Biochemist: The target is RusA, a prophage-encoded Holliday junction resolvase from Bacillota, and the binder is an antibody Fv, numbered sequentially along each chain.

Target: MIRIEVPGVPPSLNQMRNTHHFQWNRLKKEWAQTIFLVAARNKPATPLDQAIVTLTYHFRDRRRRDPDNYSGKFILDPLVELGFLVDDSFDHIELRHRQGKVDSKNPRVVICIEEAG

Starting design: VH: EVKLVESGGGLGQPGGSLRLSCATSGFTFGDYYMNWARQPPGKALEWLGFIRKKANGDTTEYSASVKGRFTISRDNSQGILYLQMNTLRAEDSATYYCAREEYNSIQYWGQGTSVTVSS VL: DVLMTQTPLSLPVSLGDQASISCRFSQSLFSGILSYLTEWYLQKSGQSPKLLIYKASDRASGVPDRFSGSGSGTDFTLKISRVEAEDLGVYYCFQKLGIPFTFGGGTKLEIK

Backbone model:
Amino acid sequence: MIRIEVPGVPPSLNQMRNTHHFQWNRLKKEWAQTIFLVAARNKPATPLDQAIVTLTYHFRDRRRRDPDNYSGKFILDPLVELGFLVDDSFDHIELRHRQGKVDSKNPRVVICIEEAG
Amino acid sequence: EVKLVESGGGLGQPGGSLRLSCATSGFTFGDYYMNWARQPPGKALEWLGFIRKKANGDTTEYSASVKGRFTISRDNSQGILYLQMNTLRAEDSATYYCAREEYNSIQYWGQGTSVTVSS
Amino acid sequence: DVLMTQTPLSLPVSLGDQASISCRFSQSLFSGILSYLTEWYLQKSGQSPKLLIYKASDRASGVPDRFSGSGSGTDFTLKISRVEAEDLGVYYCFQKLGIPFTFGGGTKLEIK
Repeated sequence: MIRIEVPGVPPSLNQMRNTHHFQWNRLKKEWAQTIFLVAARNKPATPLDQAIVTLTYHFRDRRRRDPDNYSGKFILDPLVELGFLVDDSFDHIELRHRQGKVDSKNPRVVICIEEAG
Repeated sequence: EVKLVESGGGLGQPGGSLRLSCATSGFTFGDYYMNWARQPPGKALEWLGFIRKKANGDTTEYSASVKGRFTISRDNSQGILYLQMNTLRAEDSATYYCAREEYNSIQYWGQGTSVTVSS
Repeated sequence: DVLMTQTPLSLPVSLGDQASISCRFSQSLFSGILSYLTEWYLQKSGQSPKLLIYKASDRASGVPDRFSGSGSGTDFTLKISRVEAEDLGVYYCFQKLGIPFTFGGGTKLEIK
């Protein structure tokens, strides 16, 4: 099992809708760069063809968050590009979203990648 | 008790080779990232590279100063970490440390082995 | 390339003094993640390095509370509230921002 801890929480779908396309592209690039820098050490020898990907969100507070408002796109796209996954389609991954303990000092996302059958 | 013991240091010739070993005990070796670092006499510590744990495929990463010349490998069955040092240079003269990570930090260090490359 | 500057190179003190050591990164783009990736090590004369601080401010096991790490953005500081003889040696900041990892140039903490 590959485990990656990424500081910060990626934008929700609602935040993306309210963001101008130049700012959206910048935010996407910044998240891709963060993933590249933080996750490079955890890279497997070859991309996983079949995987279970679990994203655990540690939000800064207890405000209501709906899991369908968090797509995981800002995380999965870089993971494919960096060579963790062959692809992020239904044919290749099962995606799970979880909420972890609130952490006001260190909001973060924990990424767990398990090879599936 | 976690133990790391480097060996294989000594005199080398420019352009030659040396192989360092790090014997480990007190933990399941294949479950941990292992690092090499060095320190030339009177100079700063330099990180050289690491080898990932077995679950991540035992793959390696290197600093620019040694990439292409040094190779990190591991024997997970014997619990031994290796540093193959090829194309030696005078600036490779240093004390070499093997080290084990815990929680992504380098927490356990060996005592070091000295390498001297004559000019 | 992210440049990392550690200052001072030498820090002469008297026992009981406060000491402060700085590590600065050249790139503000990484300011949100540098605290996760910044560590401090002490190497005493004739010894192997020892981890003191990880995640910029968390003390490693067995490290006395007179050591404190702080910082945000691109500037990080190690402080020793009252220097003791066993604190003498060379201090290194260490960054794990991507690969390769790098040590700072070191700060020798020594008696005046």

How does the antibody sit?

Structural biologist: Structures and outcomes here are all computed, so any statement about binding reflects a predicted interface score rather than a measurement. The Fv lies across a target helix. Heavy-chain Y33, F50, R52 and E101 gather around the target's R41, with E101 forming a salt bridge. Light-chain F30, I33, L97 and G98 meet the target's L37, while light-chain Y36 and K55 reach P7 and E5, respectively, on a target strand.

Biochemist: What does heavy-chain N to K at position 104 do?

Structural biologist: It scores far below the starting design. This CDR-H3 asparagine only grazes the target's R41, and with lysine the complex cannot be placed reliably. Repulsion between the two positive side chains is a plausible cause.

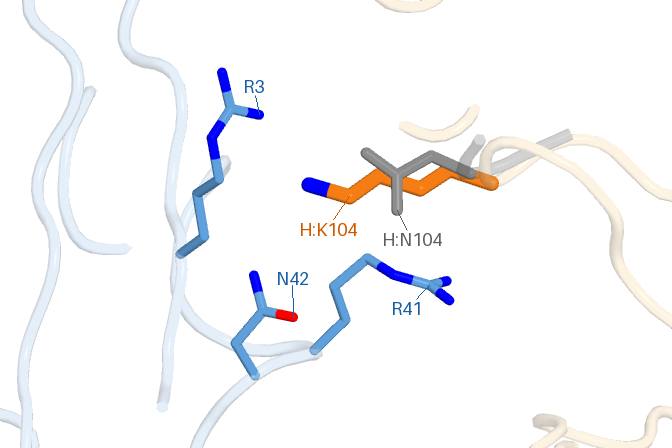
Heavy-chain N to K at position 104 near target R3, R41 and N42, with the old side chain gray, the new one orange and target residues blue. In every panel, a dashed line is a polar contact in that particular model; the description keeps to bonds found in a majority of the models.

Biochemist: And heavy-chain N to D at position 104?

Structural biologist: That is predicted to improve binding, and it becomes the working design. Aspartate lies against the target's R41 and forms a salt bridge, so complementary charge probably helps. Light-chain F101 also gains contact with R41, and light-chain D58 pairs with the target's K105.

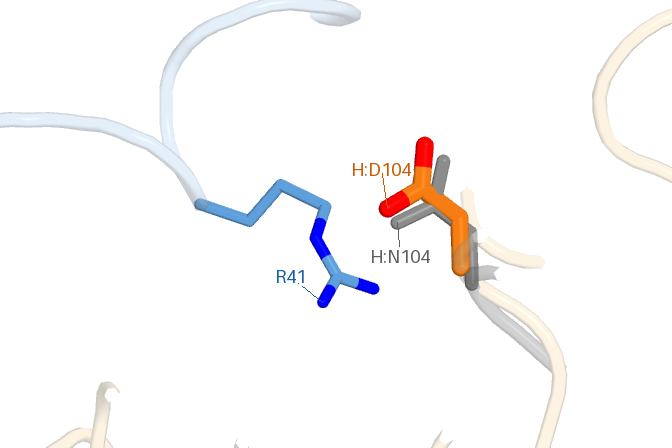
Heavy-chain N to D at position 104, with target R41.

Biochemist: How does light-chain F to R at position 30 compare?

Structural biologist: It is a better predicted binder and joins D104 in the working design. In CDR-L1, phenylalanine rests against the target's Q33 and L37. Arginine instead lies along W31 and hydrogen-bonds to T34 and the P7 backbone. Its length and polar tip seem to link helix and strand, outweighing light-chain I33's lost contact with P7.

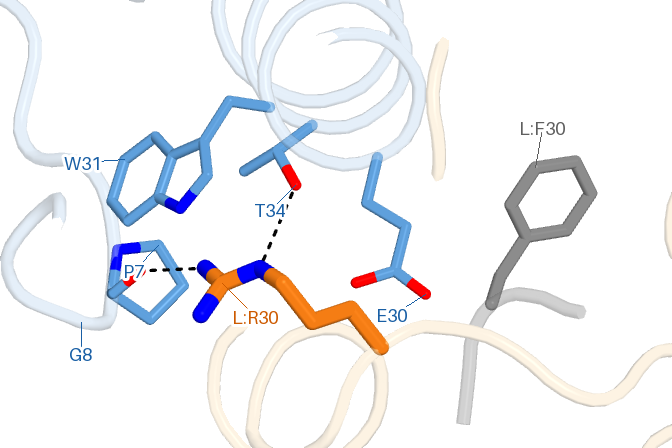
Light-chain F to R at position 30, with the old binder laid onto the new pose, near target P7, G8, E30, W31 and T34.

Biochemist: What about heavy-chain R to E at position 52?

Structural biologist: The variant falls far below the working design. This CDR-H2 arginine hydrogen-bonds to the backbone of the target's A40 and R41, and glutamate leaves no dependable pose. Carbonyls near a helix end need hydrogen-bond donors, which glutamate presumably cannot supply.

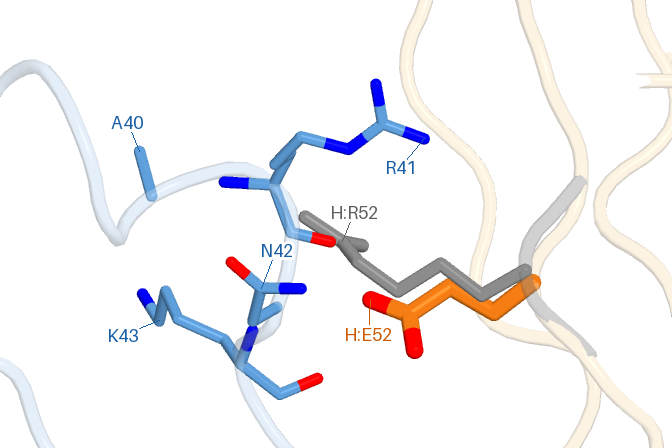
Heavy-chain R to E at position 52, laid onto the earlier design's pose, near target A40, R41, N42 and K43.

Biochemist: Suppose we combine heavy-chain D to N at position 104 with light-chain Y to H at position 36?

Structural biologist: The pair is superior by the score, so the working design now carries light-chain R30 and H36, with heavy-chain N104 restored. By this stage D104 hydrogen-bonds to the target's R41 through its own backbone, without the salt bridge; asparagine keeps just the packing. In CDR-L1, tyrosine hydrogen-bonds to the target's E5 and touches P7 and N106. The smaller histidine stays against E5 and P7 and bonds to the E5 backbone. Light-chain D58 loses its salt bridge to the target's K105. Neither substitution can be credited separately.

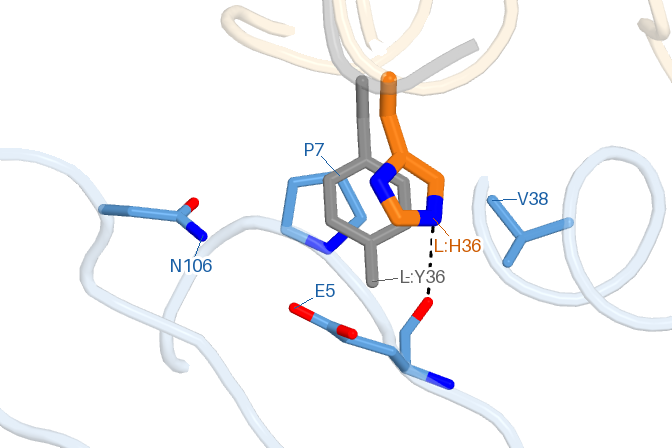
Light-chain Y to H at position 36, with target E5, P7, V38 and N106.

Biochemist: Does heavy-chain G to S at position 30 matter?

Structural biologist: It scores about level, and the working design keeps glycine. Neither residue makes lasting contact with the target from this CDR-H1 position.

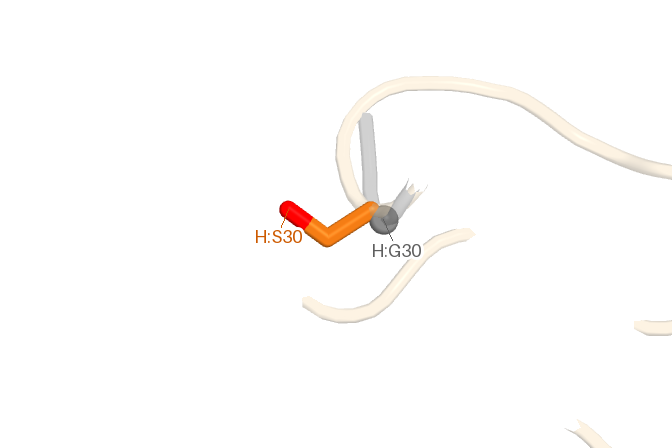
Heavy-chain G to S at position 30, with no target residue close enough to draw.

Biochemist: What happens with light-chain H to W at position 36?

Structural biologist: It is a poorer predicted binder, so histidine stays. Tryptophan keeps the backbone bond to the target's E5 and the packing with E5 and P7, and adds N106 and R108. Meanwhile, light-chain I99 moves from the target's R41 to A40. The bulkier ring may nudge the interface, although the contacts alone don't explain the drop.

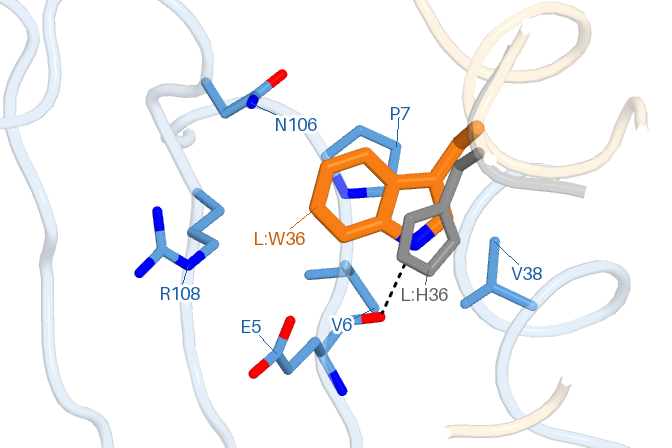
Light-chain H to W at position 36, with target E5, V6, P7, V38, N106 and R108.

Biochemist: And light-chain G to W at position 98?

Structural biologist: That is predicted to impair binding severely. This CDR-L3 glycine makes a backbone-to-backbone hydrogen bond with the target's L37, whereas tryptophan yields no trustworthy placement. Such a close approach probably leaves little room for a side chain.

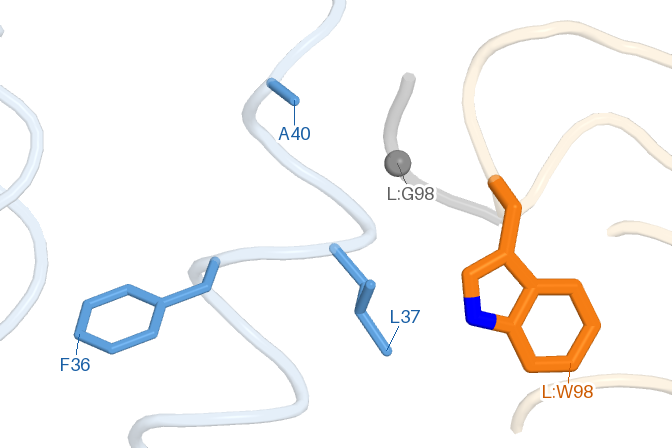
Light-chain G to W at position 98, with target F36, L37 and A40.

Biochemist: How does light-chain R to N at position 30 fare?

Structural biologist: It scores below the working design. Arginine's contacts with the target's P7, W31 and T34 vanish, and nothing steady replaces them. Asparagine can donate hydrogen bonds but is probably too short to reach.

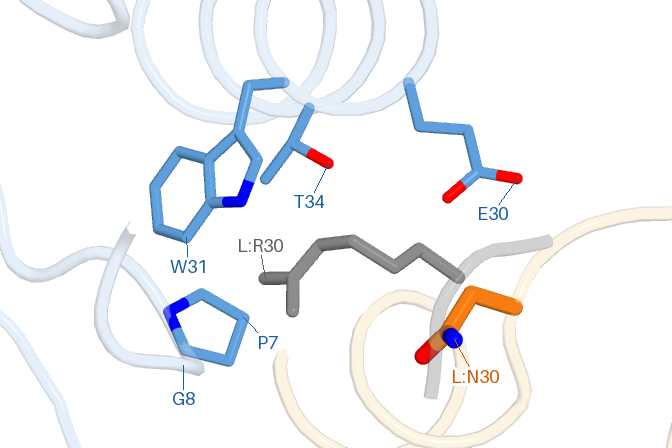
Light-chain R to N at position 30, with target P7, G8, E30, W31 and T34.

Biochemist: What of heavy-chain Y to W at position 33?

Structural biologist: The variant is inferior by the score. In CDR-H1, tyrosine lies against the target's R41 and hydrogen-bonds to its backbone. Tryptophan touches R41 and N42 but loses that bond, and light-chain I99 leaves R41. The tyrosine hydroxyl seems more useful than a broader ring.

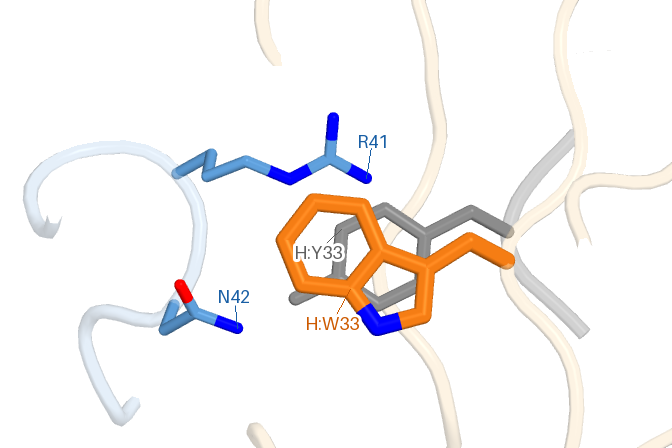
Heavy-chain Y to W at position 33, with target R41 and N42.

Biochemist: Take light-chain I to N at position 33. What follows?

Structural biologist: A much poorer predicted binder. This CDR-L1 isoleucine rests against the target's T34; asparagine bonds to the K105 backbone instead, and the pose shifts. Light-chain R30 loses its bond to the target's P7, light-chain L29 trades L37 for P7 and T34, and heavy-chain N104 swaps packing for a hydrogen bond at R41. The nonpolar side chain may help hold the loop in register.

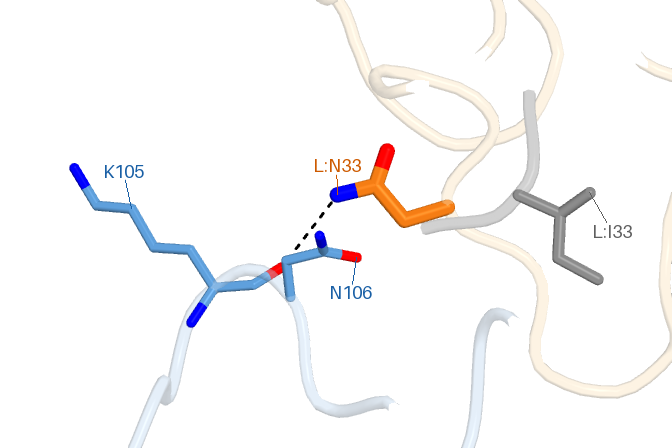
Light-chain I to N at position 33, with the old binder laid onto the new pose, near target K105 and N106.

Biochemist: What about heavy-chain F to H at position 50 with light-chain L to V at position 29?

Structural biologist: Together they score far below the working design. The CDR-H2 phenylalanine normally lies against the target's R41, and the CDR-L1 leucine against L37. With both changed, the pose is too uncertain to read. Each substitution reduces nonpolar surface, but their effects cannot be separated.

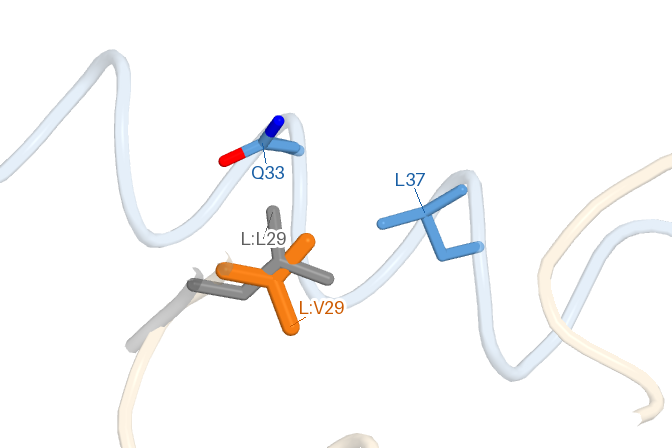
Light-chain L to V at position 29, with target Q33 and L37.

Biochemist: And heavy-chain Y to I at position 33 with light-chain R to M at position 30?

Structural biologist: Predicted binding is greatly impaired. Isoleucine still touches the target's R41 but lacks tyrosine's backbone bond, while methionine exchanges arginine's contacts for packing against the target's E30. Light-chain L29 and G98 lose the target's L37, and light-chain I99 loses R41, despite new contacts elsewhere with K43, A45 and L37. Both substitutions remove hydrogen-bonding groups, so either or both could be responsible.

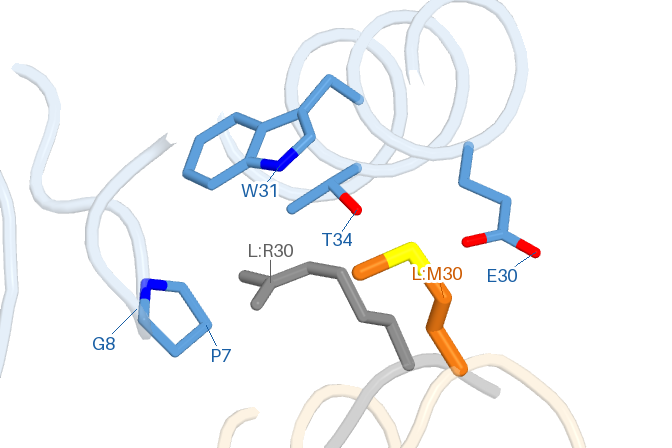
Light-chain R to M at position 30, with target P7, G8, E30, W31 and T34.

Biochemist: What does heavy-chain A to R at position 55 bring?

Structural biologist: The score is essentially unchanged, and alanine stays. It has no persistent target contact from CDR-H2, and arginine merely brushes the target's M1, apparently too little to matter.

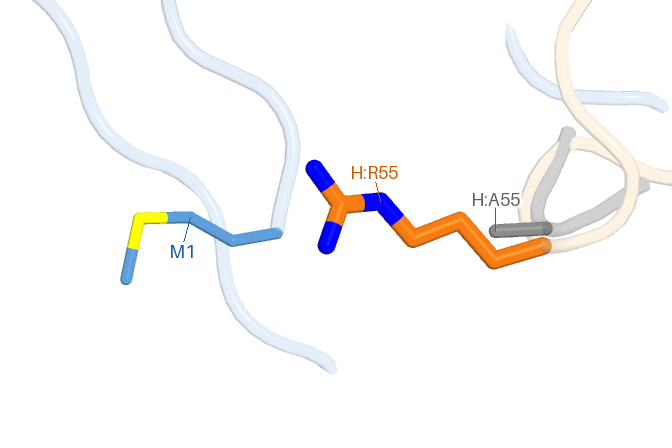
Heavy-chain A to R at position 55, with target M1.

Biochemist: How about light-chain H to K at position 36?

Structural biologist: It is far inferior by the score. Lysine keeps histidine's packing and backbone bond with the target's E5, but forms no salt bridge and loses P7. Light-chain F101 leaves the target's R41, as does the like-charged light-chain K96. Alongside the tryptophan result, this suggests that a compact ring suits the surface at P7.

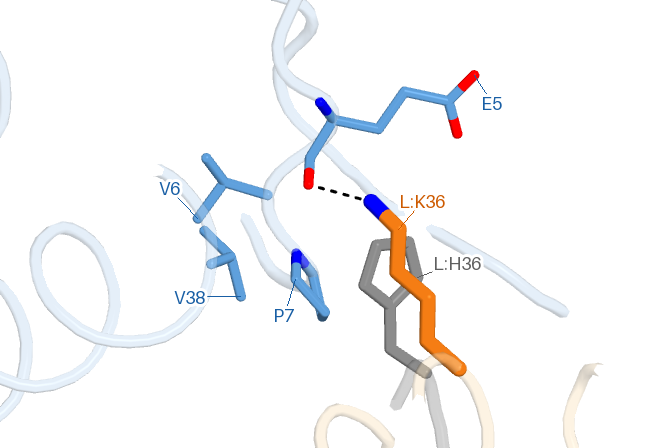
Light-chain H to K at position 36, with target E5, V6, P7 and V38.

Biochemist: What comes of light-chain L to A at position 29?

Structural biologist: It is predicted to impair binding sharply. Leucine reaches the target's L37, while alanine has no stable contact, though light-chain I99 picks up the target's A40. This single substitution suggests that the leucine-to-leucine packing matters in itself.

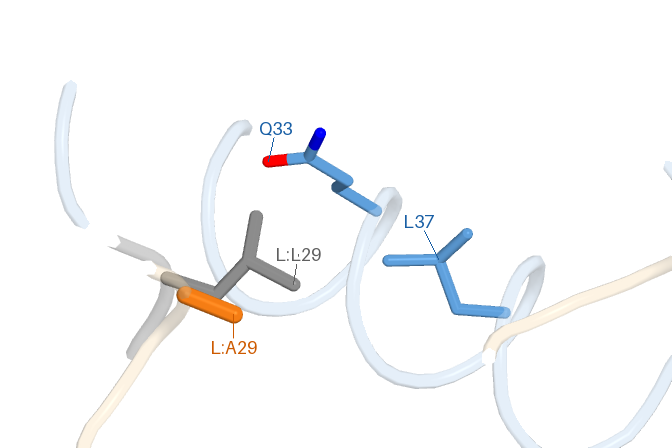
Light-chain L to A at position 29, with target Q33 and L37.

Biochemist: And light-chain G to K at position 98?

Structural biologist: That scores far below the working design. Glycine's backbone bond to the target's L37 disappears, and lysine finds no steady partner. Heavy-chain K53, N56 and N104 gain hydrogen bonds to the target's M1, A45 and R41, respectively, without compensating. As with tryptophan, the side chain probably obstructs the loop's close approach.

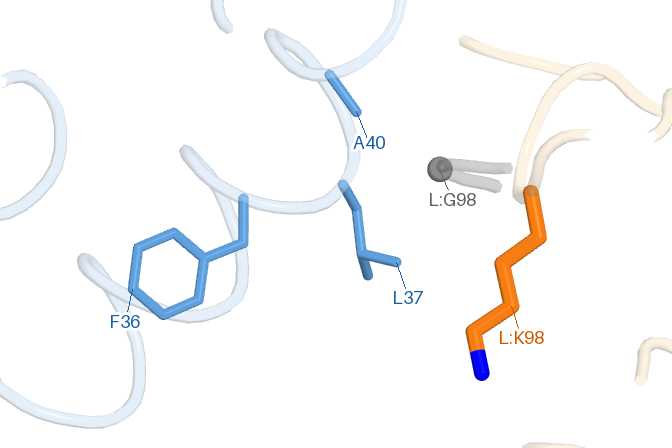
Light-chain G to K at position 98, with target F36, L37 and A40.

Biochemist: Which design is best overall?

Structural biologist: The one with light-chain F to R at position 30 and Y to H at position 36, and the original heavy chain. It scores far above the start, with a confidently predicted interface.

Final design: VH: EVKLVESGGGLGQPGGSLRLSCATSGFTFGDYYMNWARQPPGKALEWLGFIRKKANGDTTEYSASVKGRFTISRDNSQGILYLQMNTLRAEDSATYYCAREEYNSIQYWGQGTSVTVSS VL: DVLMTQTPLSLPVSLGDQASISCRFSQSLRSGILSHLTEWYLQKSGQSPKLLIYKASDRASGVPDRFSGSGSGTDFTLKISRVEAEDLGVYYCFQKLGIPFTFGGGTKLEIK

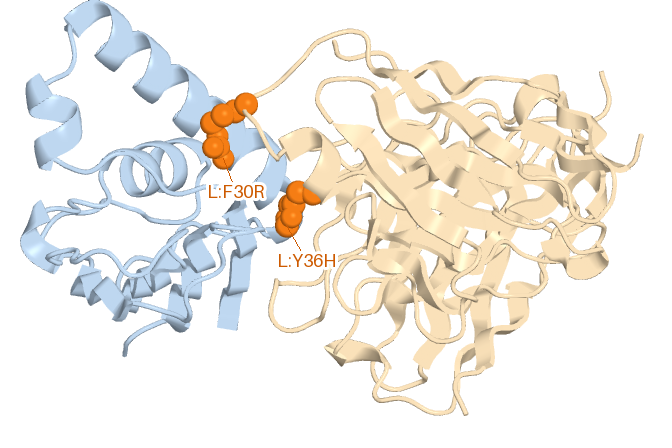
The whole final complex, with the target pale blue, the binder pale orange and side chains that differ from the start as orange spheres.

Biochemist: So what does this target want from a binder?

Structural biologist: The predictions favor a cradle around the target's R41, including aromatic heavy-chain Y33 and F50 and acidic E101, with Y33 and heavy-chain R52 donating hydrogen bonds to the target backbone. Heavy-chain position 104 accommodates asparagine or aspartate. At the target's L37, they favor a full-sized hydrophobic side chain at light-chain 29 and glycine at light-chain 98, with nonpolar light-chain I33 against neighboring T34. Toward the target's strand, they favor a long hydrogen-bond donor at light-chain 30, spanning T34 and P7, and a compact polar ring at light-chain 36, against E5 and P7.

They disfavor lysine at heavy-chain 104, glutamate at heavy-chain 52, tryptophan or lysine at light-chain 36 or 98, and shortened side chains at light-chain 29 or 30. The substitutions at heavy-chain 30 and 55 make little difference, and added contacts offer no predicted advantage here when they displace the established backbone hydrogen bonds.